Side-chain swaps in a nanobody against an ABM domain-containing protein

The target is an ABM domain-containing protein from Opisthokonta: MMRRCCGEMDSSSRASDDSIHSQQRFNKIHQRILPRQQFNSYLGNLFIMVYTIVVHLYAKDDQECIDKLSAKLIEASRVYSKDQETISWFVMQDIKDPRAFTIVERYEQESSQKYHLENPYWKTFDPYVIPLLEKPMDLRRLEELDTSKDVVVPE

The starting binder is a nanobody: QVQLVESGGGLVQAGDSLRLACAASGIDFDIYSIGWFRQAPGKEREYIARISGDGDITYYADSVKGRYTISRDNAKNTAYLQMNSLKPEDTANYYCAALLYPFGITEAEHFDYWGQGTQVTVSS

Predicted structure:
């Protein structure tokens, strides 16, 4: 897996100064800082982090709302999973609380969200889903940690 | 380098109208959802309205529905909030915010960029 943290670039000569232990930690600050995103994606020495969004949804306490939400999420997963640069768009229901649902959206990189935003399906998904919820969606944006390399877990 | 700058606030009388503008730079404006929030002294920030990046879908909080209209002009990188039939309880600092995500998120903590606010004061 070829990864280089673009953020360490100011590096002209510095890389050798502290390269001994530090290089492997920097690599993945893709998050919202994105000013570097367009540079990173094609500076030839590609440094692409899977970009993940986790959404929690909580249906109103009404079996019809629960059933509609479940069905709409299943449809959405089938549609969105086909979007360009979308790795997966999983939908899940909590095993103890049937009102609680979770979406895990995985994209090849943060800029891949443009394809999701350009899919017109969202115009039917969001207005359908929002009235079924008891509270606003809870969304978190994440970069997947690189698990392909050895790591020492501090004591 | 991302900037959102609100303008158009001021002192008005109850029943008046105001139009706020939110001018954006440093982002690809047409894919960002734009939201308006307000905060009265001593109160938590309140979500008011949001418009999708392409302008096709809008959402309003119940407190302003029917009185406020959100719009955007992507050629000018600007979103607008038309506020009609203003009431003293509409007095607040008004903030615009931008979020790169499909429509549906209303929690302030999820928005990526914020303006510094513009004061609206409605006298009785």
């Amino acid at each position: 897996m070829m990864r280089r943290c673009c953020g360490e670039m100011d590096s002209s000569s510095r890389a050798s100064d502290d390269s001994i232990h530090s290089q492997q930690r920097f690599n993945k600050i893709h998050q919202r800082i994105l000013p570097r995103q367009q540079f990173n994606s094609y500076l030839g020495n590609l440094f692409i982090m899977v970009y993940t969004i986790v959404v929690h949804l909580y249906a109103k306490d009404d079996q019809e709302c629960i059933d509609k939400l479940s069905a709409k999420l299943i449809e959405a997963s089938r549609v969105y999973s086909k979007d360009q640069e979308t790795i997966s768009w999983f939908v899940m229901q909590d095993i103890k609380d049937p009102r609680a649902f979770t979406i895990v959206e995985r994209y090849e990189q943060e800029s891949s969200q443009k394809y999701h935003l350009e899919n017109p399906y969202w115009k039917t998904f969001d207005p359908y889903v929002i009235p079924l919820l008891e509270k606003p969606m809870d969304l978190r944006r994440l970069e997947e940690l690189d698990t392909s390399k050895d790591v020492v877990v501090p004591e | 380098q991302v900037q959102l700058v609100e303008s158009g606030g001021g002192l008005v009388q109850a029943g008046d109208s105001l139009r706020l503008a939110c001018a954006a730079s440093g982002i690809d404006f047409d894919i960002y959802s734009i939201g308006w929030f307000r905060q009265a002294p001593g109160k938590e920030r309140e979500y008011i309205a949001r418009i999708s990046g392409d302008g096709d879908i809008t959402y309003y909080a119940d407190s302003v529905k029917g009185r406020y209209t959100i719009s955007r002009d992507n050629a000018k990188n600007t979103a607008y909030l038309q506020m009609n039939s203003l009431k003293p309880e509409d007095t607040a600092n008004y903030y615009c915010a931008a979020l790169l995500y499909p429509f549906g998120i209303t929690e302030a903590e999820h928005f990526d960029y914020w303006g510094q606010g513009t004061q609206v004061t409605v006298s009785s």

The target site spans helices, strands and a loop. It offers hydrophobic side chains, including L117, W122 and L139, among charged ones such as K123, D126, D138 and R141. Residues are numbered sequentially along each chain, not by an antibody scheme. All structures and binding effects here are computed, and only experiments could confirm them. Each mutant is compared with the parent, meaning the best design so far.

Q: The starting nanobody has no reliable placement on the target, so its contacts are unknown. What comes of swapping H to Y at position 110 and D to L at position 112, both in CDR3?

A: The mutant ties with the parent in silico and is not kept. Its placement is also uncertain, so contacts offer no explanation.

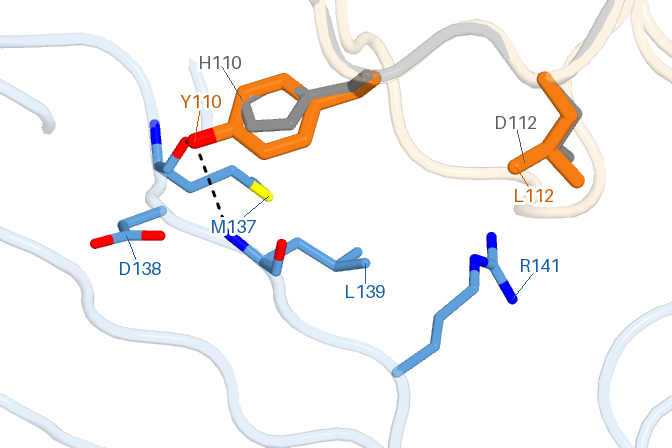
Swaps H to Y at position 110 and D to L at position 112, old binder overlaid on the new pose, with old side chains gray, new ones orange and target M137, D138, L139 and R141 blue. Only one of the repeated predictions is pictured each time, with dashes for its possible hydrogen bonds; the text goes by what most predictions agree on, which may be fewer bonds.

Q: Binder S52, in CDR2, has no known partner. How does S to D at position 52 fare?

A: This swap is expected to hurt, and serine stays. The added charge may be unwelcome, but there is no dependable structure to check.

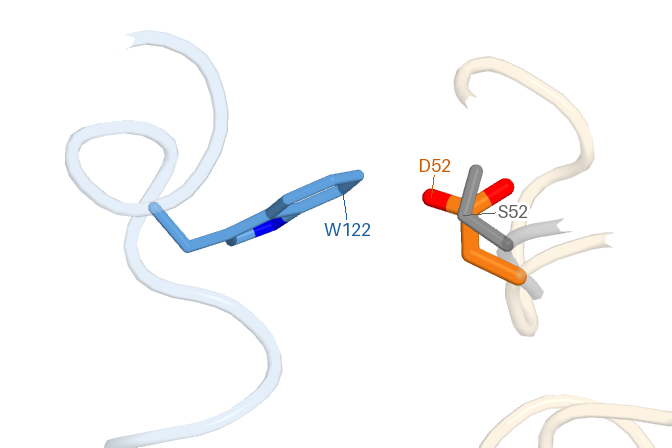
S to D at position 52, with target W122.

Q: Proline restricts a loop's backbone. What does P to N at position 102 do in CDR3, whose contacts are undefined?

A: By the model, binding is about as likely as before. The binder still has no settled position, and proline is retained.

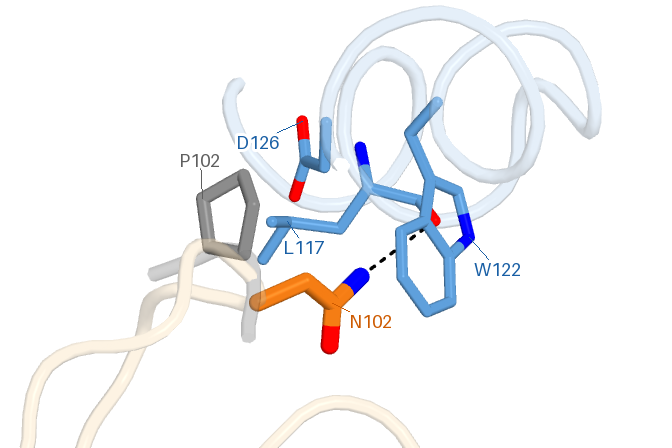
P to N at position 102, old binder overlaid on the new pose, with target L117, W122 and D126.

Q: Next door, F to G at position 103 removes an aromatic ring with no assigned contacts. Does it matter?

A: The mutant is level by the score, so the parent stands. With neither design reliably placed, this says little about the ring's value in a formed interface.

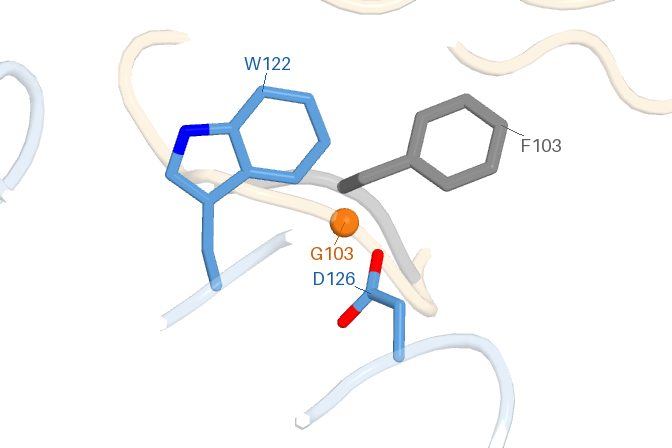
F to G at position 103, with target W122 and D126.

Q: Two CDR2 residues with unknown contacts are trimmed, I to V at position 57 and Y to F at position 59. What follows?

A: The pair outperforms in silico and becomes the parent. The binder now has a defined pose, with its V57 against target W122 and K123, while F59 makes no lasting contact. Valine may fit that surface well, but neither swap is tested alone.

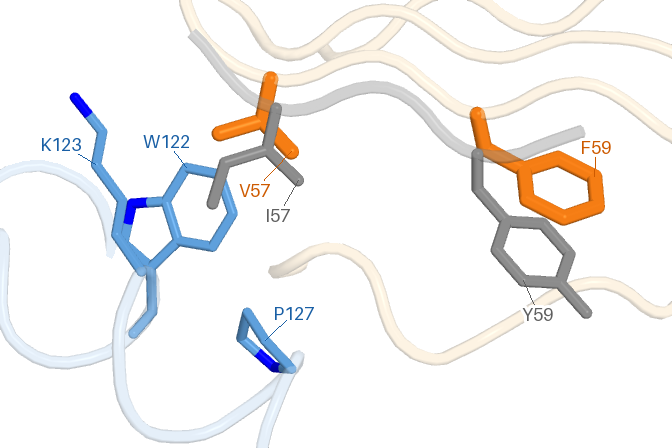
I to V at position 57 and Y to F at position 59, with target W122, K123 and P127.

Q: In CDR3, G104 grazes target D126, I130 and M137, while H110 hydrogen-bonds to target D138 and the L139 backbone. What about G to V at position 104 with H to K at position 110?

A: The mutant is far less likely to bind, by the model, and is dropped. It loses its defined pose. Valine may crowd the loop, or lysine may fail to replace histidine's hydrogen bonds.

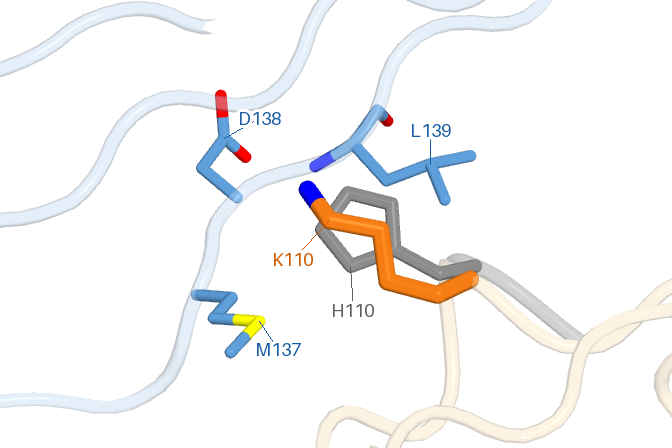
H to K at position 110, mutant overlaid on the parent's pose, with target M137, D138 and L139.

Q: Binder I31 (CDR1) brushes target L117, D54 (CDR2) forms a salt bridge with target K123, and L99 (CDR3) just reaches target R141. What results from I to L at position 31, D to E at position 54 and L to I at position 99?

A: Together they are expected to help, and all three carry forward. The pose shifts, L31 and I99 remain marginal contacts, E54 has no steady partner, and binder F103 loses a backbone hydrogen bond to target D126. These contacts do not explain the gain.

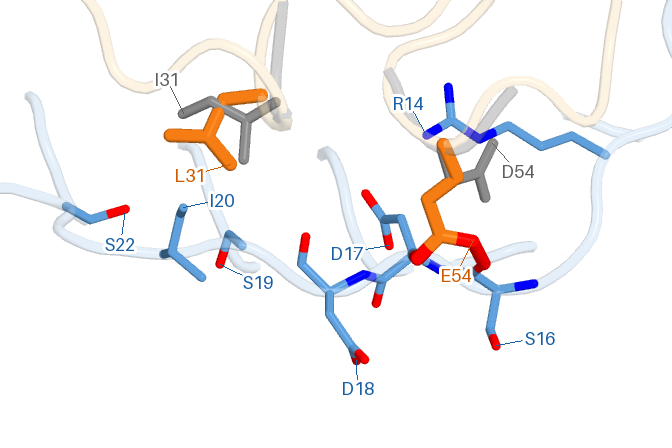
D to E at position 54 and I to L at position 31, old binder overlaid on the new pose, with target residues including R14, D17, D18 and I20.

Q: G53 in CDR2 makes no consistent contact with the target. What is the effect of G to F at position 53?

A: It underperforms badly in silico, so glycine stays. The ring rests on target L117 and W122, but the binder moves. The added bulk probably displaces a better arrangement, despite making hydrophobic contacts of its own.

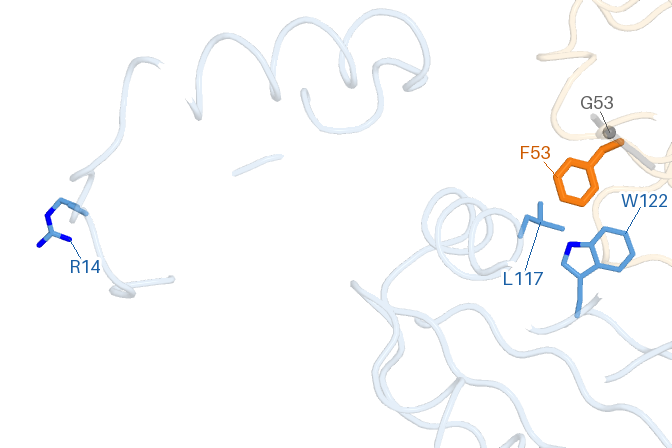
G to F at position 53, with target R14, L117 and W122.

Q: L100 in CDR3 lies against target Q113 and L117, and its backbone hydrogen-bonds to target R141. How does L to K at position 100 compare?

A: Lysine is superior by the score and joins the parent. In a shifted pose it keeps those contacts and adds a backbone hydrogen bond to Q113, while binder F103 regains its bond to target D126. Lysine's long carbon chain may preserve the packing while its charged tip better suits the partly polar surroundings.

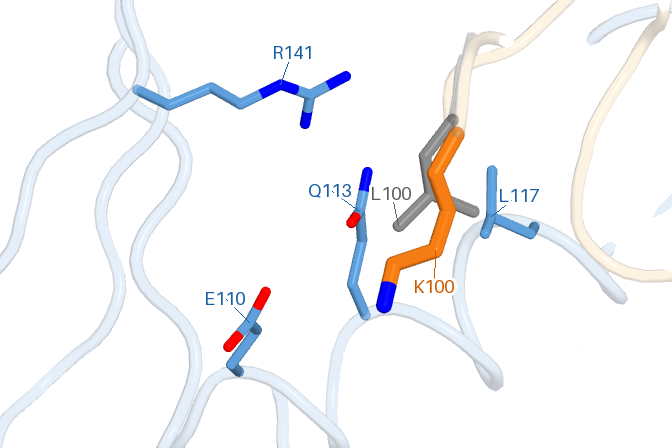
L to K at position 100, old binder overlaid on the new pose, with target E110, Q113, L117 and R141.

Q: Binder L31 now leans on target K114 and L117, and binder S52 on target W122. What happens with L to R at position 31 and S to T at position 52?

A: The combination is expected to hurt greatly and is discarded. No reliable pose remains. Arginine could be repelled by K114, or threonine's extra methyl could crowd W122.

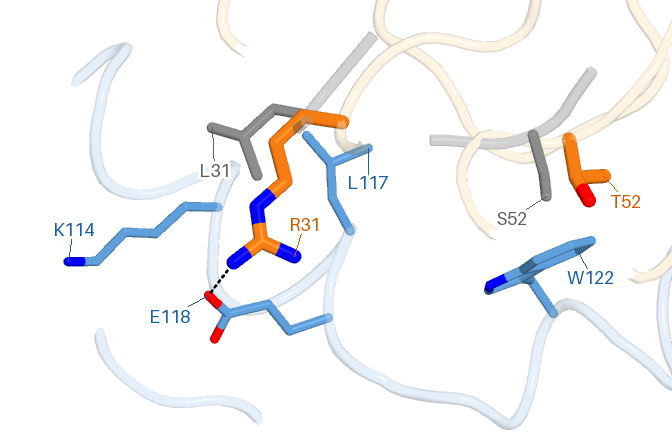
L to R at position 31 and S to T at position 52, with target K114, L117, E118 and W122.

Q: Alongside that L31 packing, binder E54 now forms a salt bridge with target K123, and binder D112 with target R141. What about L to S at position 31, E to Q at position 54 and D to E at position 112?

A: Far inferior by the score, this mutant is set aside. It cannot be placed with confidence. Less hydrophobic packing, a lost charge pair or an overlong acid could each contribute.

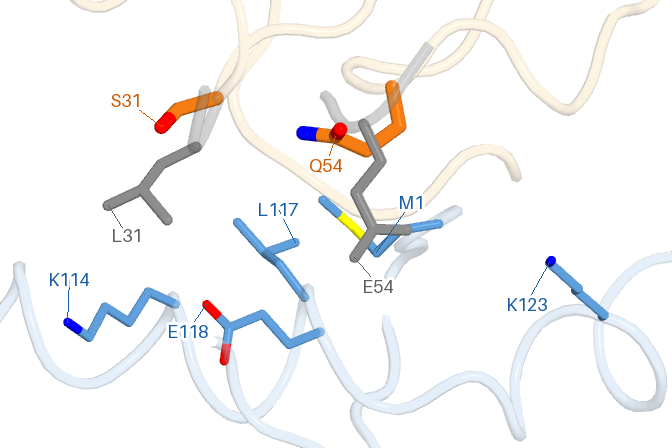
L to S at position 31 and E to Q at position 54, with target K114, L117, E118 and K123.

Q: Binder S52 sits against target W122. How does an aromatic neighbor, S to F at position 52, fare?

A: By the model, binding becomes much less likely, and the parent is unchanged. F52 still meets W122, and in the shifted pose binder F103 gains contacts with target W89, F125 and D126. Taken with the aspartate and threonine mutants, this suggests that position 52 has little room beyond serine.

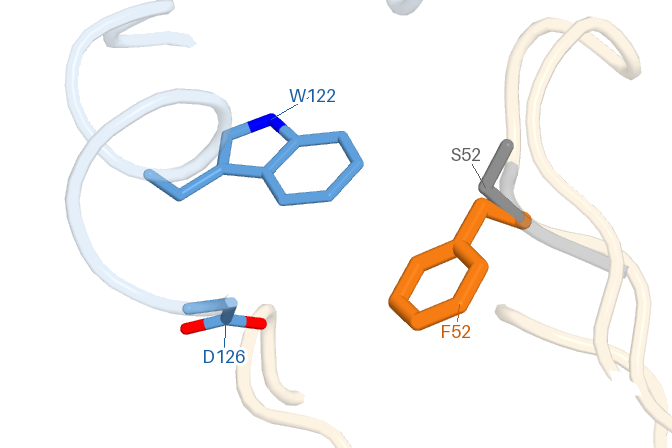
S to F at position 52, old binder overlaid on the new pose, with target W122 and D126.

Q: D56 in CDR2 forms a salt bridge with target K123. What does lengthening it, D to E at position 56, do?

A: The mutant underperforms by a wide margin in silico, so aspartate remains. E56 keeps the bridge and lies against K123, but the pose moves: binder Y101 gains target V55, and binder L31 leaves target K114. The acid's reach may matter, though these changes hardly explain so large a drop.

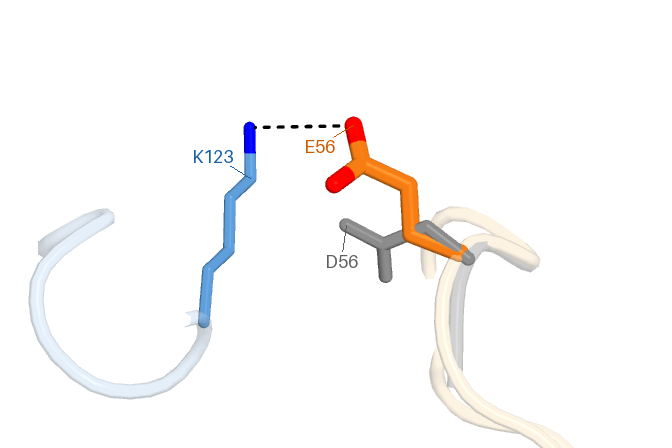
D to E at position 56, old binder overlaid on the new pose, with target K123.

Q: E109 in CDR3 lies close to another acid, target D138. What comes of E to R at position 109?

A: The swap is expected to help and is adopted. R109 forms a salt bridge with D138, so attraction plausibly replaces repulsion. As the pose adjusts, binder F103 settles against target Y80, W89 and F125. The binder gives up L31's contact with target K114, along with backbone hydrogen bonds from K100 to target R141 and from F103 to target D126.

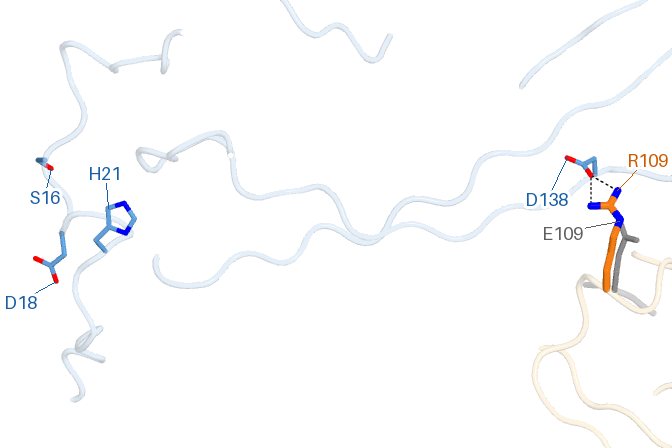
E to R at position 109, with target S16, D18, H21 and D138.

Q: Binder I99 only skims target L139 and R141. What does reverting it, I to L at position 99, do?

A: The two perform alike in silico, and isoleucine stays. Leucine makes the same faint contacts, although binder K100 no longer packs against target Q113. This peripheral position seems to accept either isomer.

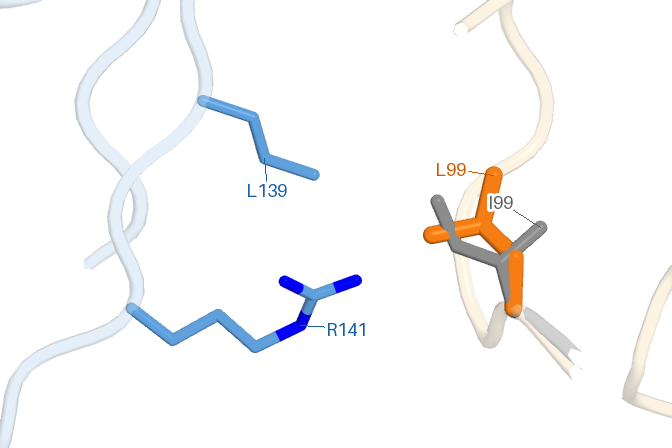
I to L at position 99, with target L139 and R141.

Q: Binder K100 rests on target Q113 and L117, with a backbone hydrogen bond to Q113. How does K to L at position 100 compare?

A: Leucine is greatly inferior by the score, so lysine is kept. The pose shifts, and L100 retains L117 and bonds through its backbone to target R141, but loses Q113. Binder H110 also loses its backbone bond to R141. Both directions of this swap suggest that lysine helps seat the loop against Q113.

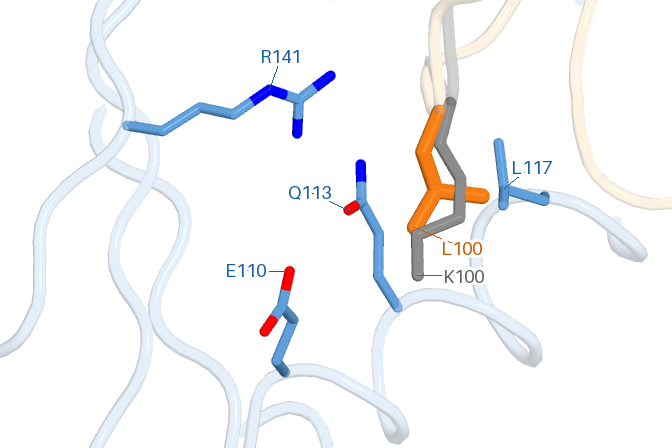
K to L at position 100, with target E110, Q113, L117 and R141.

The best design is the parent formed by E to R at position 109: QVQLVESGGGLVQAGDSLRLACAASGIDFDLYSIGWFRQAPGKEREYIARISGEGDVTFYADSVKGRYTISRDNAKNTAYLQMNSLKPEDTANYYCAAIKYPFGITEARHFDYWGQGTQVTVSS

It differs from the start by L31, E54, V57, F59, I99, K100 and R109. By the model it is far more likely to bind, and its interface is confidently predicted.

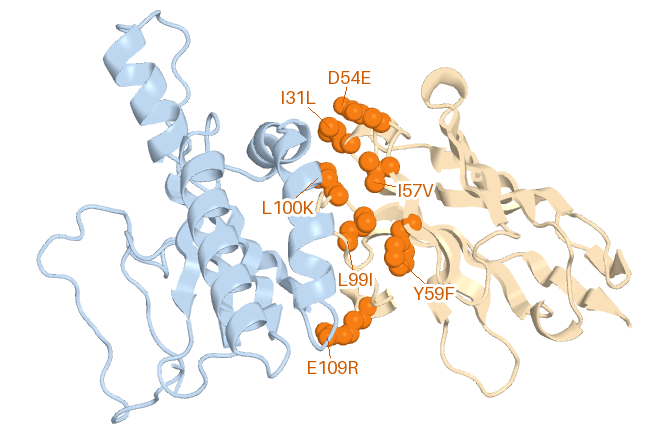
The final complex, with the target pale blue, the binder pale orange and side chains that differ from the start as orange spheres.

The predictions favor a CDR3 with a hydrophobic center. Binder Y101 lies against target I53, V55 and L139 and hydrogen-bonds to E105. Binder P102 meets target H116, L117 and W122, while binder F103 nestles among target Y80, W89, W122, F125 and M137. These roles rest on the modelled structure, since positions 102 and 103 are swapped only before a pose emerges, and 101 never.

Around that center, the predictions favor complementary polar residues: lysine at 100 against target Q113 and L117, arginine at 109 for target D138, histidine at 110 along target L139, and aspartate at 112 for target R141. In CDR2, acids at 54 and 56 pair with target K123, while serine at 52 and valine at 57 meet target W122. Leucine at 31 covers target L117.

They disfavor bulk at binder positions 52 and 53, a longer acid at 56, leucine at 100 and a negative charge facing target D138.